Biochemist: Our starting design is a 63-residue minibinder against a bacterial YCII-related domain-containing protein.

The target is: MKKFMVLYMASGAEFEKMMKNSTPEQQKKGMDAWMKWMNDHKKSIVEGGAPLGKTKRVDAKGASNTKNEVGGYSVVQAESHDAAAKLFGKEHPHLQMPGAWVEILEVMPVPGM

The starting binder is: MKTRAEELREAADKFKKGFRELAEKTLDENGVTDPAERRFKASPLAQQDGHASKLLDSAEDAE

Predicted complex (target, then binder):
């Protein structure tokens, strides 16, 4: 099994529209779909993750505030990168939001340790 | 009359509160009572809080 960092990405403009226009019924449908996805893939989910908000950038010149489209993360396990991608079918509740996508990054082993 | 920043803040606060309440109700309906299991399953449900929080940052910039 290989581990993958999953980043939950969304366009800020599209998320603002959804946030302002969604109904409690639509929000509940999304939560039911998340619960179903987690139950269906329980063995593949290593860490459920957390929401990710404010971002600082630190470089040789110091610290500054910055922005990106990352709103959350999870850690999953799968036999391959392609298998990890298949965990996120078009029915996944995050992917059903307009302007939303996921990025799936392989967590590589530490060499020589 | 509300500014864009005030509208964004109100919308984001309302969304985050309502979303949290629905997430807890959803966990209850599915019989998830163990605190560690609740945190594990609630984390993916809370991903939209991160995106809502970034909109609050945009509201601060608009002021």
């Amino acid at each position: 099994m290989k581990k993958f960092m999953v980043l939950y990405m969304a366009s800020g403009a599209e998320f603002e529209k959804m946030m302002k226009n969604s109904t409690p019924e639509q929000q509940k449908k999304g939560m039911d779909a998340w619960m179903k996805w987690m139950n269906d893939h329980k063995k593949s989910i290593v860490e459920g993750g957390a929401p990710l908000g404010k971002t600082k950038r630190v470089d040789a010149k110091g610290a500054s505030n910055t922005k990106n489209e990352v709103g959350g993360y999870s850690v999953v396990q799968a036999e391959s990168h392609d298998a990890a991608a298949k965990l996120f079918g078009k029915e996944h509740p995050h992917l059903q939001m307009p302007g939303a996508w996921v990025e799936i990054l392989e967590v590589m082993p530490v060499p020589g340790m | 009359m509300k500014t864009r920043a005030e509208e964004l803040r109100e919308a984001a606060d309302k969304f985050k509160k309502g979303f949290r309440e629905l997430a807890e109700k959803t966990l209850d309906e599915n019989g998830v009572t163990d605190p560690a299991e609740r945190r594990f399953k609630a984390s993916p449900l809370a991903q939209q809080d991160g995106h809502a929080s970034k909109l609050l940052d945009s509201a601060e910039d608009a002021e």

How does it sit?

Structural biologist: It uses two helices. Helix 1 follows a helical target surface that includes Met19, Met31 and Met35. Helix 2 covers the target's Trp34 and Met38 and reaches the neighbouring strands and loops. All structures and outcomes here come from computation, with effects judged by interface scores rather than measured. Each mutant is compared with the template, the best design so far.

Biochemist: What does L45I do?

Structural biologist: It is predicted to be neutral, so the template stays. At this helix 2 position, isoleucine touches the target's Met31 and Trp34 just as leucine does. Moving the branch point apparently offers this hydrophobic patch nothing extra.

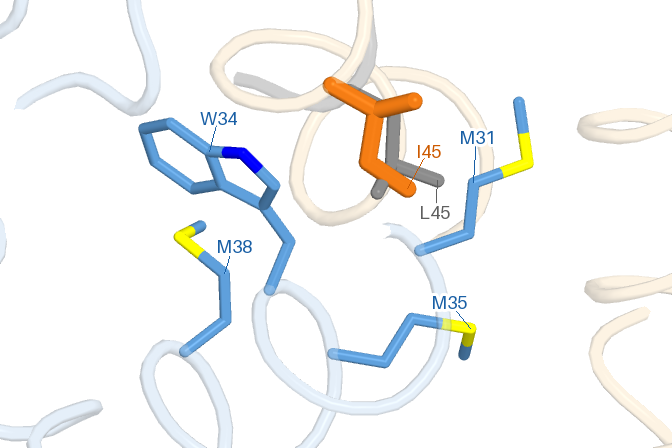
L45I beside target Met31, Trp34, Met35 and Met38, with the old side chain gray, the new one orange and target residues blue. Only one of the repeated predictions is pictured each time, with dashes for its possible hydrogen bonds; only those that persist from model to model count as bonds in the text.

Biochemist: And L22V, in helix 1?

Structural biologist: Predicted binding is about the same, and leucine stays. Leucine lies against the target's Gln27 and Met31, valine against Gln27 and Lys28. The binder's Thr26 picks up Met31, so the local packing seems merely redistributed.

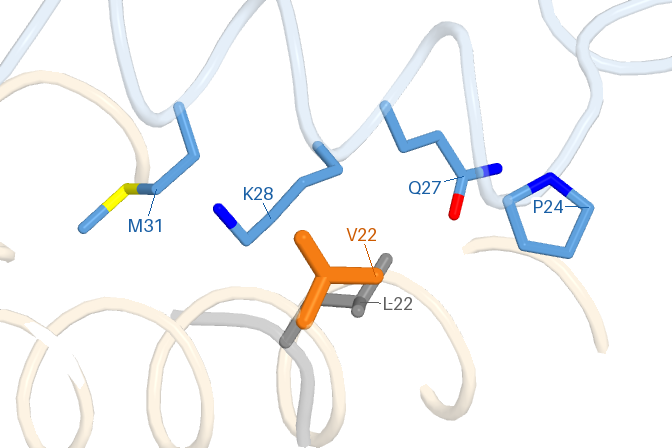
L22V with target Gln27, Lys28 and Met31.

Biochemist: How does P44M fare?

Structural biologist: It is expected to enhance affinity and becomes the template. Proline in helix 2 meets the target's Trp34, Met38 and Gly48; methionine keeps these and extends to Trp37 and Ser74. A long, flexible side chain probably fills this largely hydrophobic site better. The binder's Gln47 also gains a hydrogen bond to the target's Gly48 backbone.

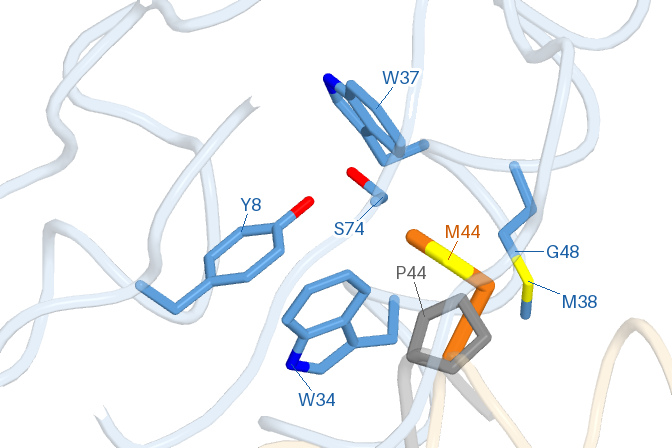
P44M with target Trp34, Trp37, Met38, Gly48 and Ser74.

Biochemist: What about L22A?

Structural biologist: This is a better predicted binder, and the mutation is carried forward. Alanine touches the target's Gln27, Lys28 and Met31, as leucine does in the P44M template. Nearby, binder Lys25 and Leu27 now reach target Lys28 and Met35, respectively, and binder Thr26 hydrogen-bonds to target Asp32. Less bulk may let helix 1 settle against the target.

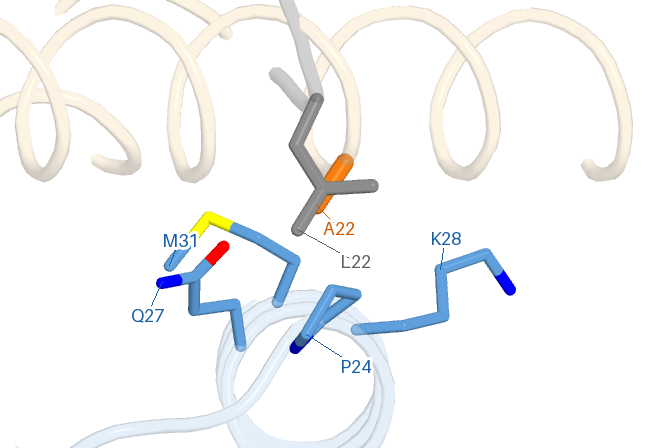
L22A with target Gln27, Lys28 and Met31.

Biochemist: What happens with H51Y?

Structural biologist: It is predicted to be strongly deleterious. His51, in helix 2, hydrogen-bonds to the target's Tyr8 backbone and nestles among Met9, Ala10, Phe15, Val70 and Gly71. Tyrosine retains all this and adds a bond to the Met9 backbone, so the contacts don't explain the result.

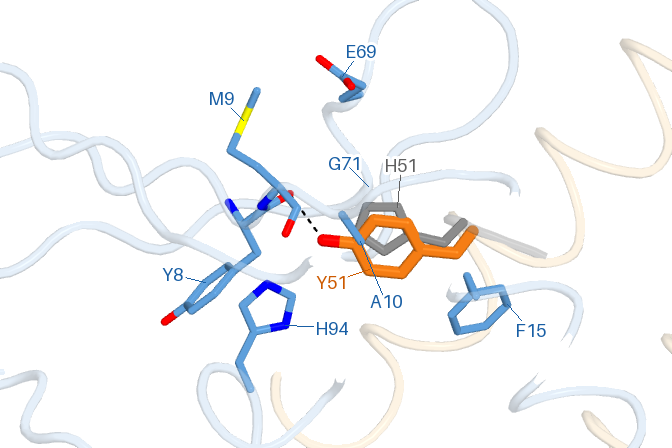
H51Y with target Tyr8, Met9, Ala10, Phe15 and Gly71.

Biochemist: And F15W on the binder?

Structural biologist: Predicted binding is weaker. Both rings reach from helix 1 to the target's Phe15, Met18 and Met19, and tryptophan adds hydrogen bonds with target Ser22 and Gln27. However, binder Ala22 loses target Met31. The larger ring may disturb the helix's fit by more than the new bonds repay.

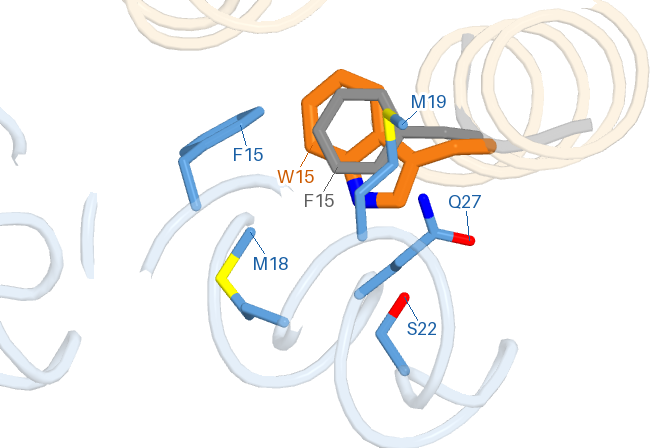
F15W with target Phe15, Met18, Met19, Ser22 and Gln27.

Biochemist: How does H51W compare with the template?

Structural biologist: It is inferior by the score. Tryptophan trades histidine's bond to the target's Tyr8 backbone for one to the Glu69 backbone, touching His94 but leaving Val70. Taken with tyrosine, this suggests that larger rings fit poorly against these strands.

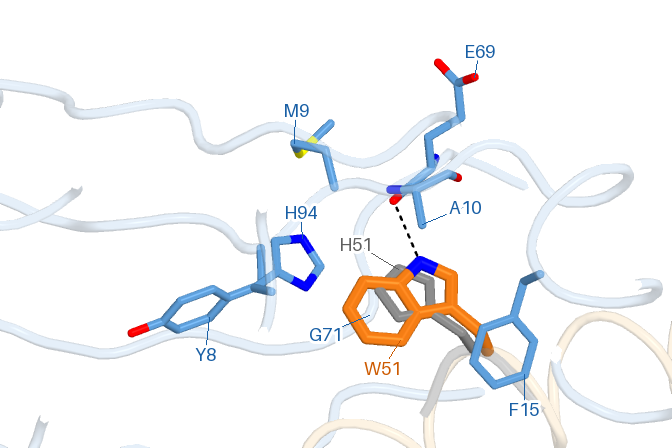
H51W with target Tyr8, Phe15, Glu69 and His94.

Biochemist: What does T26I do?

Structural biologist: It is expected to reduce affinity sharply. Isoleucine keeps threonine's contacts with the target's Met31 and Met35, but has no hydroxyl to bond with Asp32. Along helix 1, binder Ala22 and Lys25 both lose target Lys28, and Ala22 also loses Gln27. The added bulk may displace these neighbours.

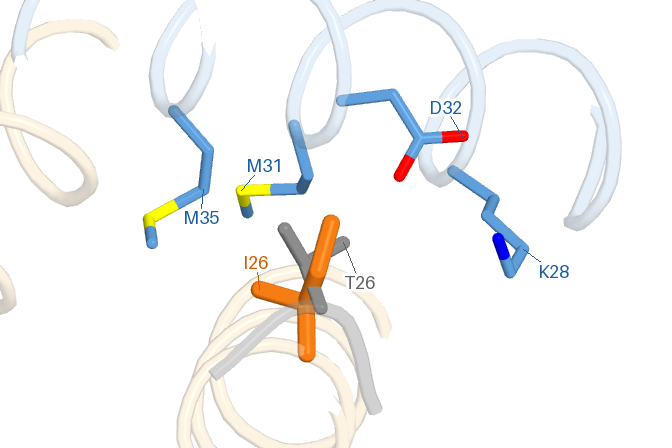
T26I with target Lys28, Met31, Asp32 and Met35.

Biochemist: And L8A, early in helix 1?

Structural biologist: That is a much poorer predicted binder. Leucine rests against the target's Glu16, whereas alanine makes no lasting contact. The salt bridge from binder Arg4 to Glu16 also disappears. Leucine's reach probably helps hold this end of the helix in place.

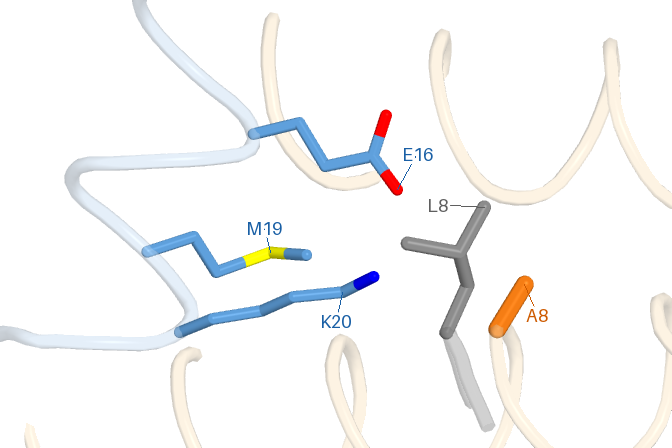
L8A with target Glu16, Met19 and Lys20.

Biochemist: What about A22S?

Structural biologist: It is predicted to be deleterious. Serine only grazes the target's Gln27, Lys28 and Met31, where alanine sits snugly, and the bond from binder Thr26 to target Asp32 is lost. Smallness alone seems insufficient: a nonpolar methyl probably suits the surrounding carbon chains better than a hydroxyl does.

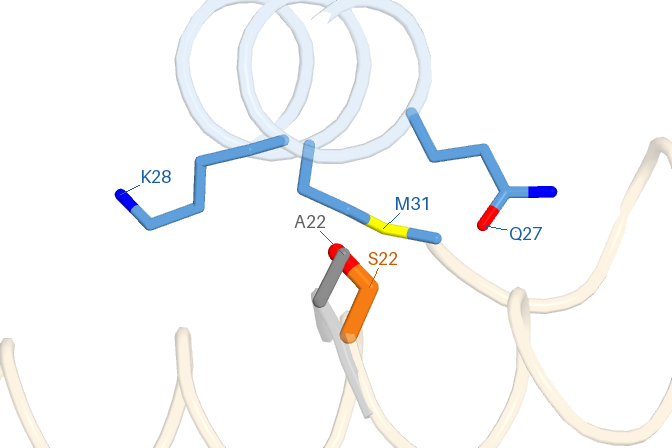
A22S with target Gln27, Lys28 and Met31.

Biochemist: How does Q47E fare, in helix 2?

Structural biologist: Its predicted binding is weaker. Glutamine contacts the target's Tyr8, Trp34, Ala50 and Gly72 and hydrogen-bonds to the backbones of Gly48 and Tyr73. Glutamate keeps Trp34 but bonds to target His94 instead. It has a similar shape, but lacks the amide's donor group and brings a charge, which probably costs it the backbone bonds.

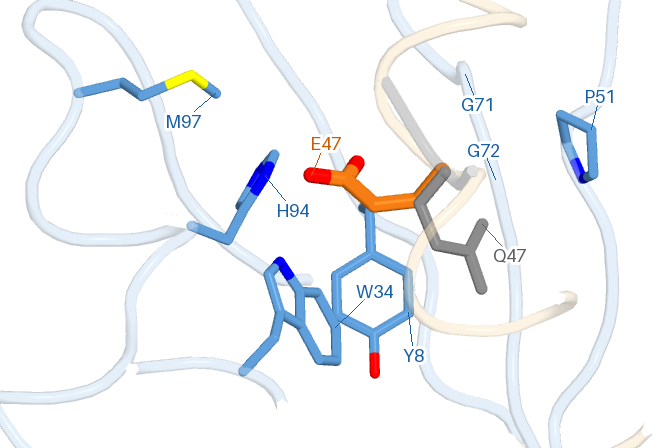
Q47E with target Tyr8, Trp34, Gly72 and His94.

Biochemist: And L8E?

Structural biologist: It is far inferior by the score. Leucine's contact with the target's Glu16 gives way to a pairing of negative charges, which likely repel. Farther along, binder Thr26 and Leu27 lose their links to target Asp32 and Met35. As with alanine, removing leucine's nonpolar surface appears costly.

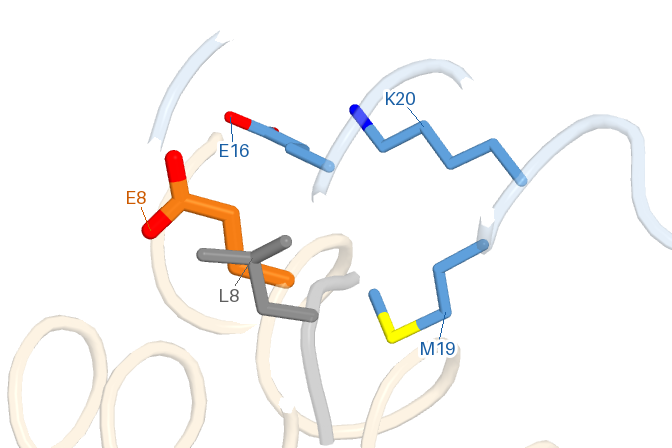
L8E with target Glu16, Met19 and Lys20.

Biochemist: What happens with Q47Y?

Structural biologist: This mutation is expected to reduce affinity. Tyrosine still meets the target's Tyr8 and Trp34, but gives up Ala50, Gly72 and the backbone bonds to Gly48 and Tyr73. Glutamate loses those bonds too, which suggests that they are much of glutamine's value.

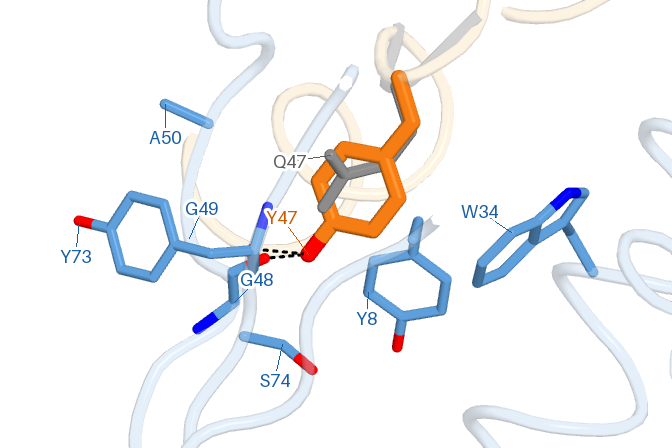
Q47Y with target Tyr8, Trp34, Gly48 and Tyr73.

Biochemist: What about L55R, farther along helix 2?

Structural biologist: It makes a poorer predicted binder. Leucine covers the target's Gly12, Phe15 and Glu16. Arginine forms a salt bridge with Glu16 and bonds to the Gly12 backbone, but abandons that phenylalanine. Polar bonds must compete with water and may not make up for the lost hydrophobic contact.

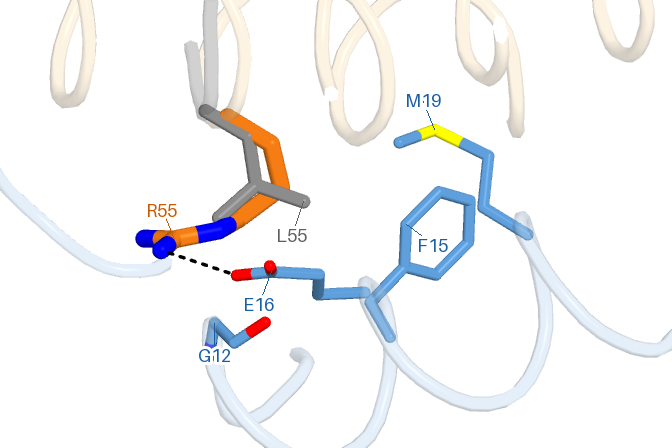
L55R with target Gly12, Phe15 and Glu16.

Biochemist: And T26Y?

Structural biologist: Predicted binding is much weaker. Like threonine, tyrosine touches the target's Met31 and Met35 and hydrogen-bonds to Asp32, so having that bond is not enough. Binder Ala22 and Lys25 lose the same contacts as with isoleucine, pointing to size as the likely shared problem.

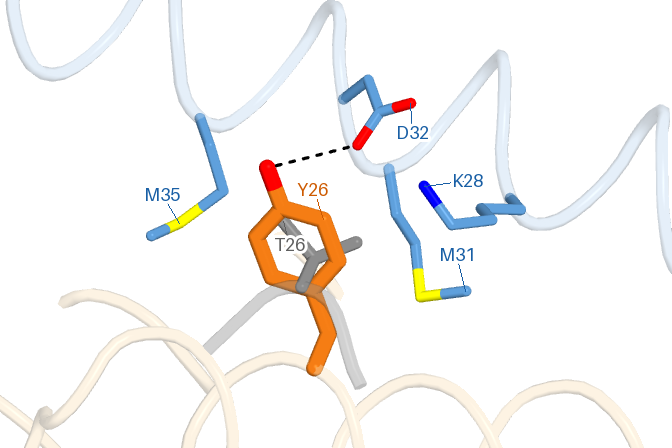
T26Y with target Lys28, Met31, Asp32 and Met35.

Biochemist: What does H51M do?

Structural biologist: It is predicted to be deleterious. Methionine keeps the target's Ala10 and Phe15 and reaches Glu69, but loses Met9, Val70, Gly71 and the Tyr8 backbone bond. Histidine seems to combine compact shape and hydrogen bonding in a way that none of these replacements matches.

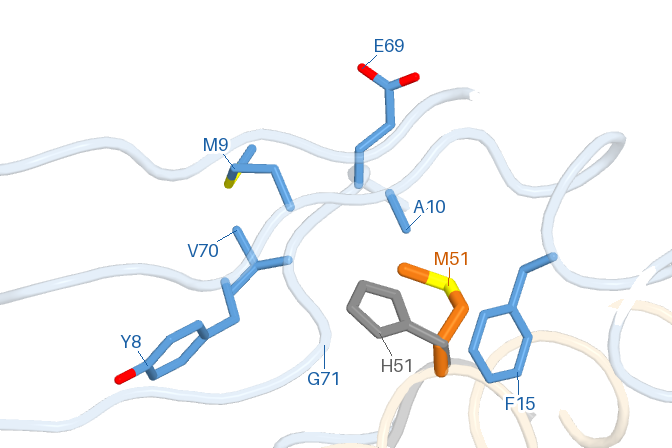
H51M with target Tyr8, Ala10, Phe15 and Glu69.

Biochemist: How about G50Q, also in helix 2?

Structural biologist: A large drop in affinity is expected. Glycine just skims the target's Pro51, Leu52, Gly53 and Gly71. Glutamine presses against target Tyr8, Pro51 and Gly71 and bonds to His94, while binder Thr26, Leu27 and Met44 each lose an interaction. A side chain here may wedge the partners apart elsewhere.

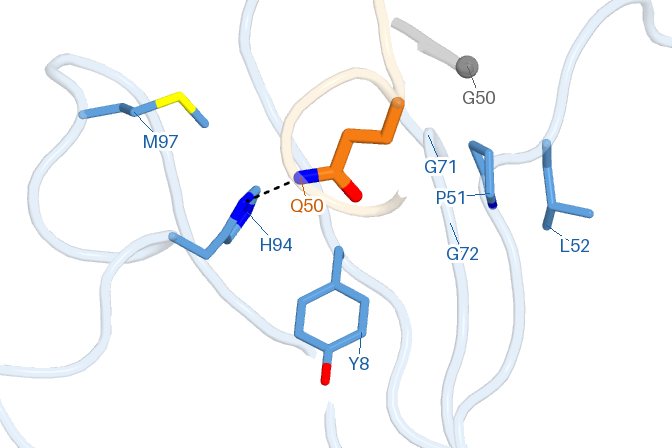
G50Q with target Tyr8, Pro51, Gly71 and His94.

Biochemist: And L45M?

Structural biologist: It is far superior by the score and becomes the template. Methionine touches the target's Met31, Trp34 and Met38, as leucine does in the preceding template, so the contacts alone don't explain the gain. An unbranched, flexible chain may conform better to this patch than leucine or isoleucine can.

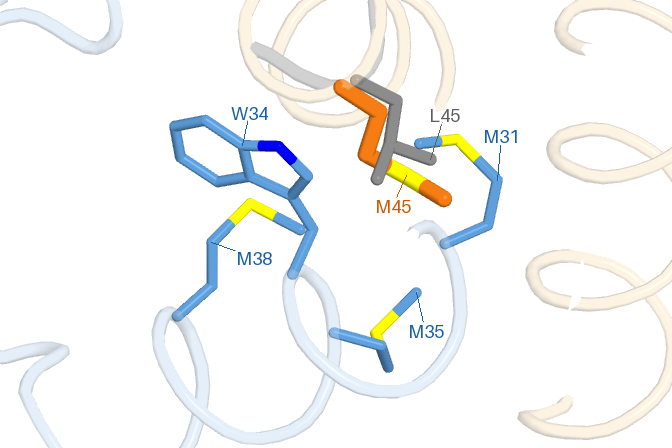
L45M with target Met31, Trp34, Met35 and Met38.

Biochemist: What does S58N do?

Structural biologist: It is predicted to be neutral, and serine stays. Near the end of helix 2, serine brushes the target's Lys67, while asparagine makes fuller contact. Binder Lys54 also gains a bond to the target's Gly53 backbone, but these additions seem to matter little.

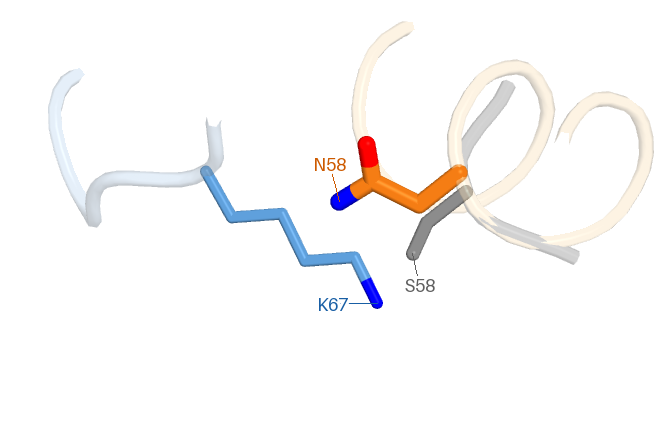
S58N with target Lys67.

Biochemist: Which design is best overall?

Structural biologist: The one carrying P44M, L22A and L45M, a far better predicted binder than the start.

Its sequence is: MKTRAEELREAADKFKKGFREAAEKTLDENGVTDPAERRFKASMMAQQDGHASKLLDSAEDAE

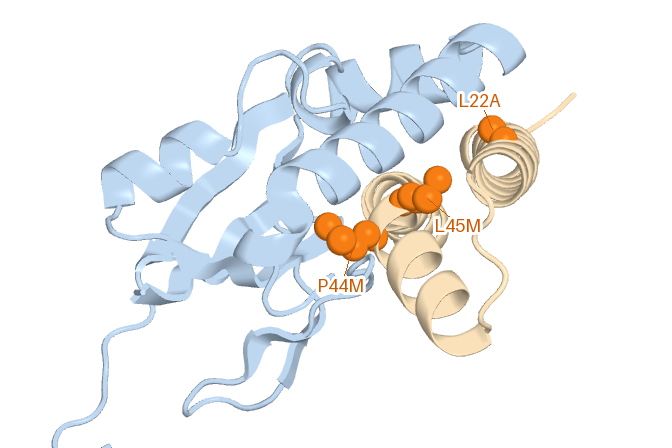
The final complex, with the target pale blue, the binder pale orange and the side chains changed by L22A, P44M and L45M as orange spheres.

Biochemist: So what does this target want from a binder?

Structural biologist: On helix 2, the predictions favor flexible hydrophobic side chains, Met44 and Met45, against the target's patch around Trp34 and Met38. They favor binder Gln47 and His51 for hydrogen bonds to the target backbone, glycine at position 50 where room appears tight, and Leu55 over the target's Phe15.

On helix 1, they favor Leu8 beside target Glu16, phenylalanine at position 15 against target Met18 and Met19, and the small Ala22 and Thr26 along the target helix bearing Met31.

They argue against extra bulk at binder positions 15, 26, 50 and 51, charged replacements at 8, 47 and 55, trimming Leu8 to alanine, serine at 22, and giving up the backbone bonds of Gln47 or His51. An added hydrogen bond or salt bridge does not by itself promise stronger predicted binding; the side chain's fit, and that of its neighbours, seems to count for more.